Q: A tryptophan sits amid the site this nanobody covers on the molybdopterin synthase catalytic subunit from Roseibacillus.

The target is: MFSITTQLIDPAPLIAAVESPSSGALVVFEGRVRNHHLGKDVIALNYTSHPTLAQSEGQKLVDETLAKFPDVEAIAATHRTGYLKVGEKAVAIAVSSPHRPAAFAACDYLAAQLKNRLPVWKEEHFADGEVSWTK

The starting nanobody is: EVQLQESGGGLVQAGGSLRLSCAASGSLSRFEFVGWYRQAPGKQREVVAVINSRGSPFYVDSVKGRFTISRDNAKNTVYLQMNSLKPEDTAVYYCNVLYGDSLDDQEWGKGTLVTVSS

In silico complex, binder last:
């Protein structure tokens, strides 16, 4: 399950969504706003997305990950949009599986795919007043 | 109110190319997302490509590497260069704009037919 939100990310609902008596492993990843990029102090990020496209593409990436890692039982992920301060969570992923190796591998794979393929764009706001954007 | 007018559709053989244009009656720079959608006979309308206000594109997997979206804010026009066309690309192609931060506010063109013969 994948979602886009404008609210602060709480990983607890994601963890609850993937919990199962048959899964001995549960992995959580959080991508958080760092205080620097390219040697400059970052104070905030502004994430923009196409709302329907980001939702559908994110769900496709979750489905691809489940197909690629058939030992994984469940995946839940969310990406936040809007203004985020340093330390706030931009993305959270929860993965459950019977055993540890598949949970870690699937989580790492999905994190990379969301970064590269999700139609979400970020605008970095630096302490010196400069603003730049990346994909 | 922005009005959108598509042009450049037509009949083309498989492997061929077409360039679609969408002229906007107002400033394109106001729209966060501008894009192309298509609807094949009997199918739901689907996204093909979108481009954000900074010129960064997104493509669905079926057209990556073959189609290129661009926007010319000085001419208030968005383009779709379609190369290596396949019969599966046959559809009515629609231009779309999405206002600012509002997800519900959209404008659509009337569409232009693209037919790809085998």
């Amino acid at each position: 399950m994948f979602s886009i939100t404008t609210q602060l990310i709480d990983p607890a609902p994601l963890i609850a969504a993937v919990e199962s008596p048959s899964s001995g492993a549960l992995v959580v990843f959080e991508g958080r706003v760092r205080n620097h990029h390219l040697g400059k102090d970052v104070i905030a990020l502004n994430y923009t997305s196409h709302p329907t496209l980001a939702q559908s593409e994110g769900q496709k990436l979750v489905d691809e990950t489940l197909a690629k890692f058939p030992d994984v039982e469940a995946i839940a992920a969310t990406h936040r949009t809007g203004y985020l301060k340093v330390g706030e969570k931009a993305v959270a992923i929860a993965v459950s599986s019977p055993h540890r190796p598949a949970a870690f591998a699937a989580c790492d794979y999905l994190a990379a795919q969301l970064k590269n393929r999700l139609p979400v764009w970020k605008e970095e706001h630096f302490a010196d007043g400069e603003v730049s954007w990346t994909k | 109110e922005v009005q959108l007018q598509e042009s450049g559709g037509g009949l083309v053989q498989a492997g061929g190319s077409l360039r679609l244009s969408c002229a906007a009656s107002g400033s394109l720079s106001r729209f966060e997302f501008v894009g192309w959608y298509r609807q094949a006979p009997g199918k739901q309308r689907e996204v093909v490509a979108v481009i954000n206000s900074r010129g960064s594109p997104f493509y669905v997997d079926s057209v990556k590497g073959r189609f290129t979206i661009s926007r010319d804010n000085a001419k208030n026009t968005v383009y779709l260069q379609m190369n290596s066309l396949k019969p599966e690309d046959t559809a009515v192609y629609y231009c779309n704009v999405l206002y600012g931060d509002s997800l519900d506010d959209q404008e659509w063109g009337k569409g232009t037919l693209v037919t790809v013969s085998s």

How should I read the comparisons?

A: Every structure and binding outcome here is predicted rather than measured. Each variant is compared with the parent sequence, the best design so far. Numbering runs sequentially along each chain, without an antibody scheme.

Q: What happens with Phe33 to Leu in the binder's CDR1 and Leu103 to Pro in CDR3?

A: Predicted binding is far weaker. Phe33 lies against the target's Ser49, His50 and Trp121, and Leu103 against its Pro51. The variant has no reliable placement, so its contacts are unknown.

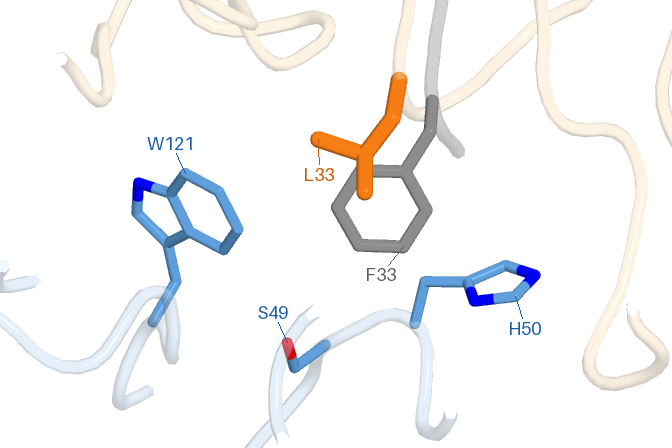
Phe33 to Leu, with the old side chain gray, the new one orange, and target Ser49, His50 and Trp121 blue. Throughout, dashed lines are the polar contacts of just the one model drawn; a bond that most other predictions lack is treated as absent in the text.

Q: And Phe33 to Asn with Leu103 to Phe?

A: That ranks far worse, with no trustworthy pose. A small polar amide may poorly replace a ring against target His50 and Trp121, though either mutation could be responsible.

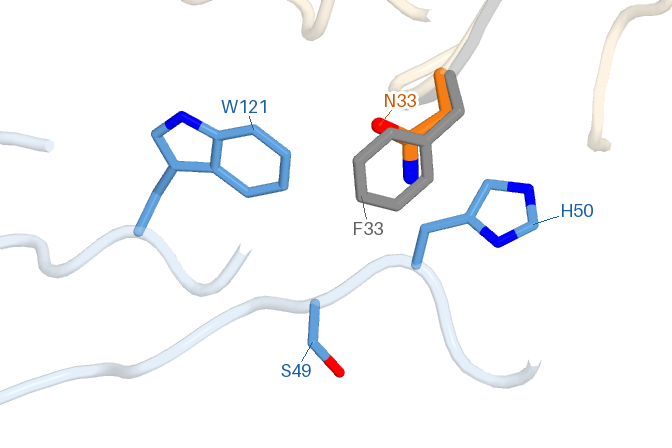
Phe33 to Asn near target Ser49, His50 and Trp121, overlaid on the parent's pose.

Q: What about Phe33 to Ile with Ser56 to Ala in CDR2?

A: Computed binding goes down. The new geometry is uncertain, but the pair removes both the ring touching target Trp121 and the hydroxyl that hydrogen-bonds to it.

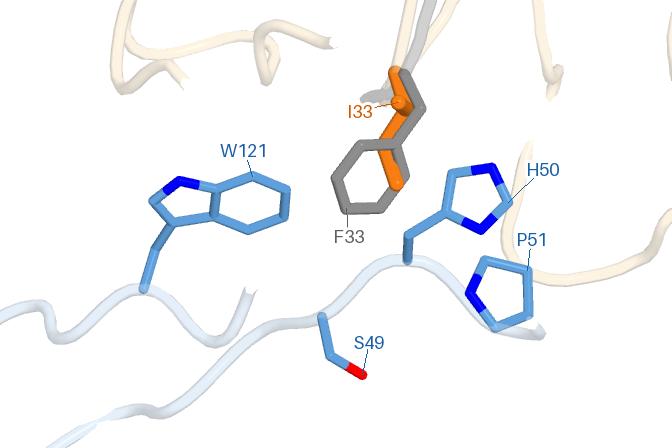
Phe33 to Ile beside target Ser49, His50, Pro51 and Trp121.

Q: Suppose Phe33 and CDR2's Phe58 both go to Tyr?

A: The ranking is about the same, so the parent sequence stays. Tyr33 hydrogen-bonds to the target backbone at Ser49 and His50, and Tyr58 to target Glu57. These bonds may only repay the cost of taking the hydroxyls out of water.

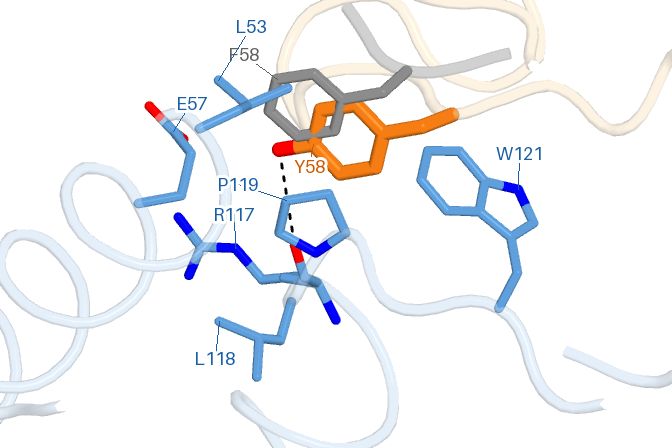
Phe58 to Tyr among target Leu53, Glu57, Pro119 and Trp121.

Q: How does Arg54 to Leu in CDR2 fare with Leu98 to Ile in CDR3?

A: It is disfavored by the calculation. Leucine cannot keep Arg54's salt bridge to target Glu123, and isoleucine reshapes a side chain resting on target His50 and Pro51. Without a dependable pose, the cause stays open.

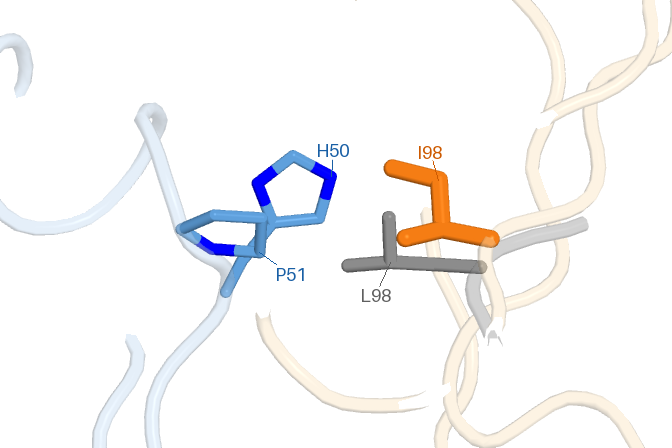
Leu98 to Ile beside target His50 and Pro51.

Q: What of Phe58 to Tyr with Leu103 to Val?

A: Predicted binding is essentially unchanged, and neither is kept. Tyr58 again hydrogen-bonds to target Glu57, and Val103 touches target Thr52 as well as Pro51. Extra contacts need not improve a design.

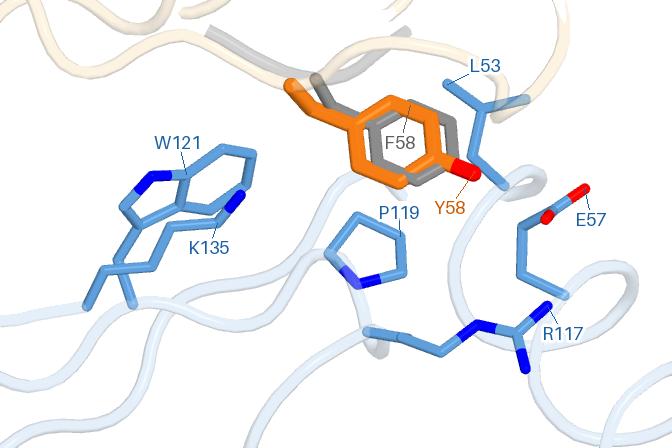
Phe58 to Tyr with target Leu53, Glu57, Pro119 and Trp121.

Q: And Pro57 to Val in CDR2 with Leu103 to Phe?

A: Computed binding drops sharply, and the placement is unreliable. Pro57 only grazes target Trp121 and Lys135, so any role may lie in shaping the loop. The larger ring near target Pro51 could also matter.

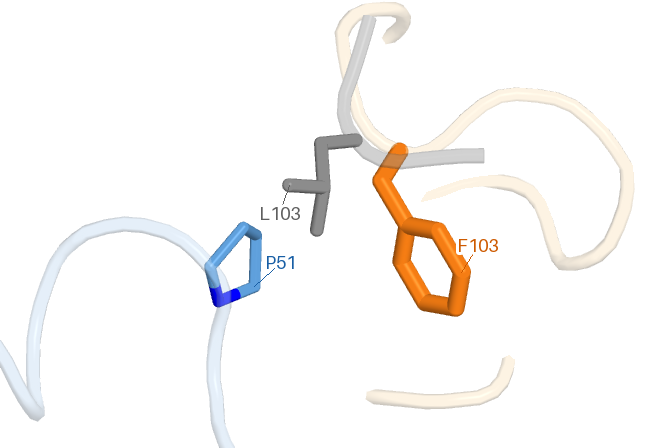
Leu103 to Phe beside target Pro51.

Q: What do Val50 to Lys and Phe58 to Leu do in CDR2?

A: They rank far worse, leaving no credible pose. Both original residues touch target Leu53. Burying a lysine's charge beside that hydrophobic side chain is plausibly costly, although its effect isn't isolated.

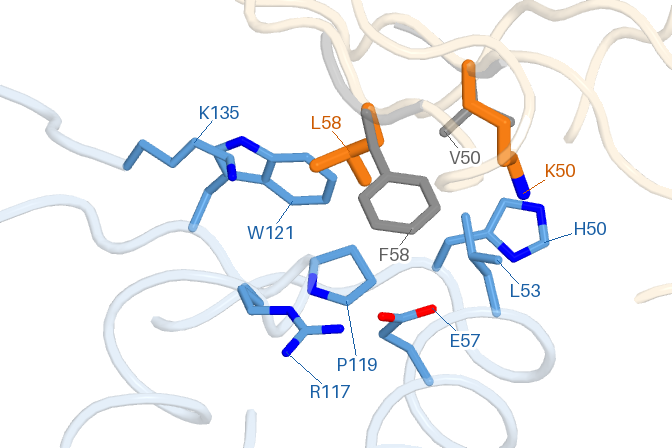
Val50 to Lys and Phe58 to Leu near target His50, Leu53 and Trp121, overlaid on the parent's pose.

Q: How about Leu98 to Pro with Leu103 to Tyr?

A: They rank about level, and the parent sequence stands. Pro98 keeps the contacts with target His50 and Pro51, while Tyr103 trades target Pro51 for Thr52. This part of CDR3 seems to allow some reshaping.

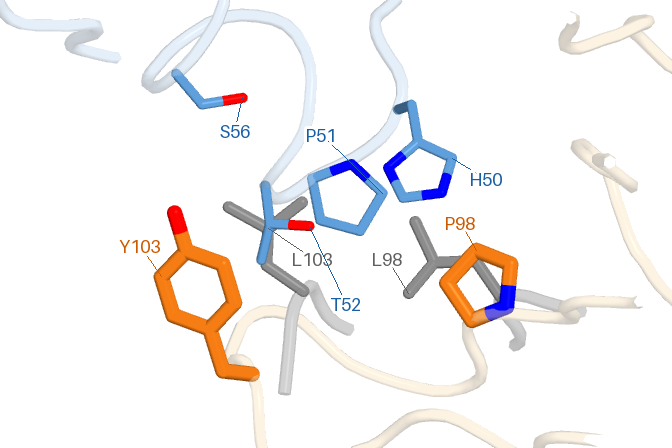
Leu98 to Pro and Leu103 to Tyr near target His50, Pro51 and Thr52, with the old binder laid onto the new pose.

Q: And Asn52 to Asp in CDR2 with Gly100 to Ile in CDR3?

A: Predicted binding is weaker. Asn52 rests on target Trp121, where a charge may be unwelcome. Gly100 has no steady contact but could help the loop bend. The variant's structure is too uncertain to decide.

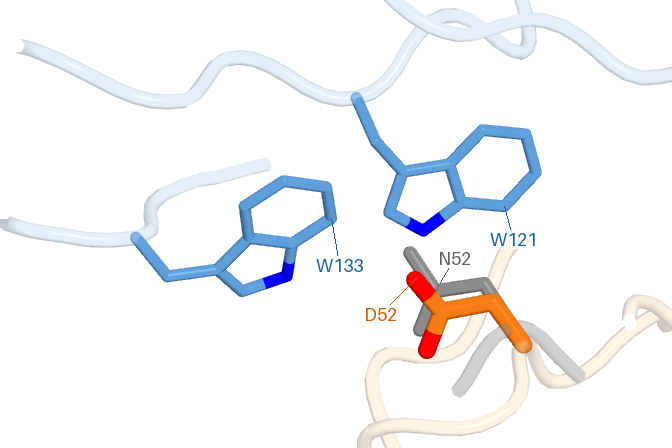
Asn52 to Asp beside target Trp121 and Trp133.

Q: What about Phe58 to Met with Leu103 to Val?

A: This ranks better and becomes the parent sequence. Met58 leaves the target's Leu53 and Glu57, keeps Pro119 and Trp121, and adds Val120 and Lys135. Val103 stays on target Pro51. Binder Val60 and Asp61 now engage Glu57, while Arg54 loses its salt bridge. Flexible methionine may follow this surface more closely, but the gain belongs to the pair.

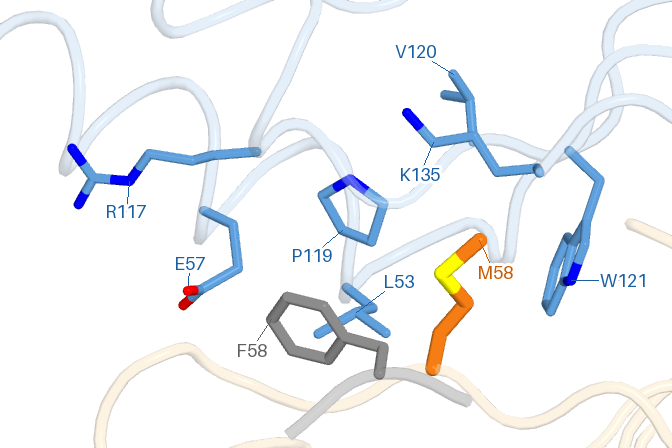
Phe58 to Met among target Pro119, Val120, Trp121 and Lys135.

Q: From there, what do Phe33 to Trp and CDR2's Tyr59 to Pro do?

A: The calculation strongly disfavors them and settles on no clear pose. Tryptophan may crowd the target's Ser49 to Pro51 stretch. Tyr59 only brushes target Leu53, but proline could distort the backbone beside Met58.

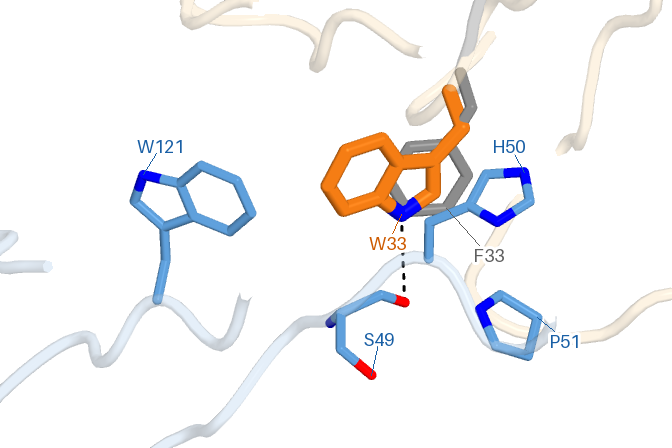
Phe33 to Trp beside target Ser49, His50, Pro51 and Trp121.

Q: And Phe33 to Tyr alone?

A: Computed binding goes up, and Tyr33 is carried forward. It keeps the ring's contacts with target Ser49, His50, Pro51 and Trp121 and adds a hydrogen bond to Ser49's backbone, the likely source of the gain. Alongside Tyr58 it brings no net benefit, so context appears to matter.

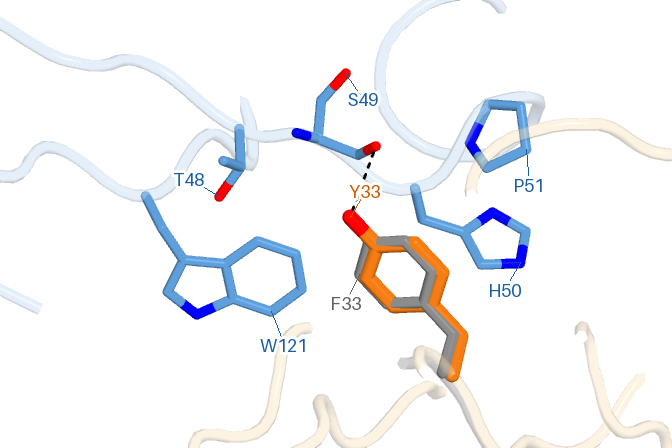
Phe33 to Tyr beside target Ser49, His50, Pro51 and Trp121.

Q: What follows from Val50 to Ile with Ser56 to Thr?

A: Predicted binding is much weaker, with no dependable placement. Val50 sits against target His50, Leu53 and Trp121, and Ser56 bonds to that tryptophan. Each mutation adds just one carbon, suggesting little room at one or both positions.

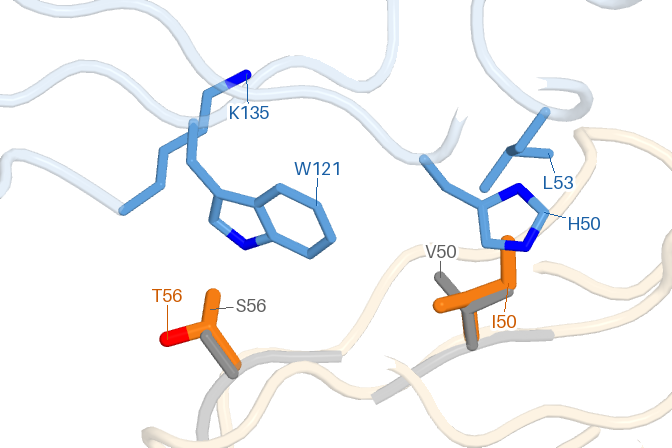
Val50 to Ile and Ser56 to Thr near target His50, Leu53 and Trp121, overlaid on the parent's pose.

Q: How about Tyr59 to Phe with Leu98 to Met?

A: The calculation favors them, and both join the parent sequence. Phe59 still skims target Leu53, and Met98 still covers target His50 and Pro51. Binder Val47 gains target Thr52 and Asp101 gains Pro51, while Tyr33 and Val50 lose some packing. These shifts don't clearly explain the improvement.

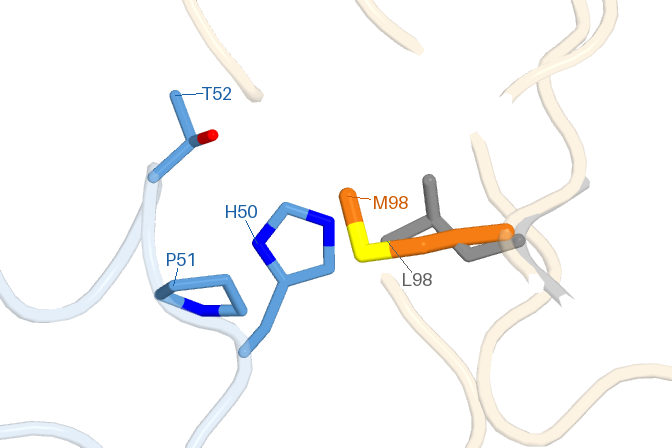
Leu98 to Met beside target His50, Pro51 and Thr52.

Q: And Ser56 to Val?

A: It ranks far worse. Valine still touches target Trp121, but hydrogen-bonds only through the backbone, and Met98 and Asp101 lose target His50 and Pro51 respectively. The missing hydroxyl, the added branching or both may be responsible, consistent with the alanine and threonine variants.

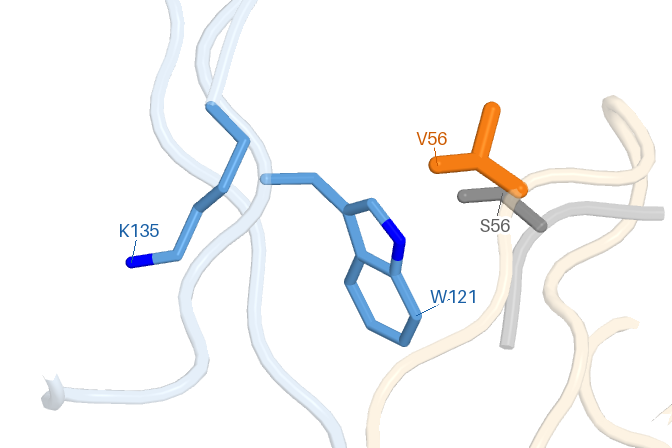
Ser56 to Val beside target Trp121 and Lys135.

Q: Which design ranks best overall?

A: The one carrying Tyr33, Met58, Phe59, Met98 and Val103. Its predicted binding is far stronger than the start's, with a confidently modelled interface.

Its sequence is: EVQLQESGGGLVQAGGSLRLSCAASGSLSRFEYVGWYRQAPGKQREVVAVINSRGSPMFVDSVKGRFTISRDNAKNTVYLQMNSLKPEDTAVYYCNVMYGDSVDDQEWGKGTLVTVSS

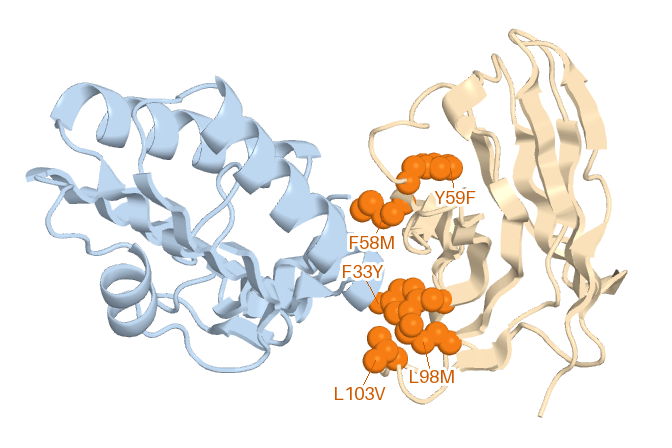
The final complex, with the target pale blue, the binder pale orange and the changed side chains as orange spheres.

Q: So what does this target want from a binder?

A: The predictions favor surrounding target Trp121 with Tyr33, Asn52, Ser56 and Met58. The clearest evidence is for a tyrosine at 33 that reaches the target backbone and a small, hydrogen-bonding serine at 56. Flexible hydrophobic side chains suit 58, over target Pro119 and Val120, and 98, over target His50 and Pro51, though both are favored only as parts of pairs. From the framework, Val47 covers target Leu53, while Glu46 and Asp61 form salt bridges with target Lys60 and Arg117.

The calculation disfavors valine at 56. Paired mutations also argue, less directly, against nonaromatic or oversized residues at 33, bulk or charge at 50, and adding or removing proline beside 58.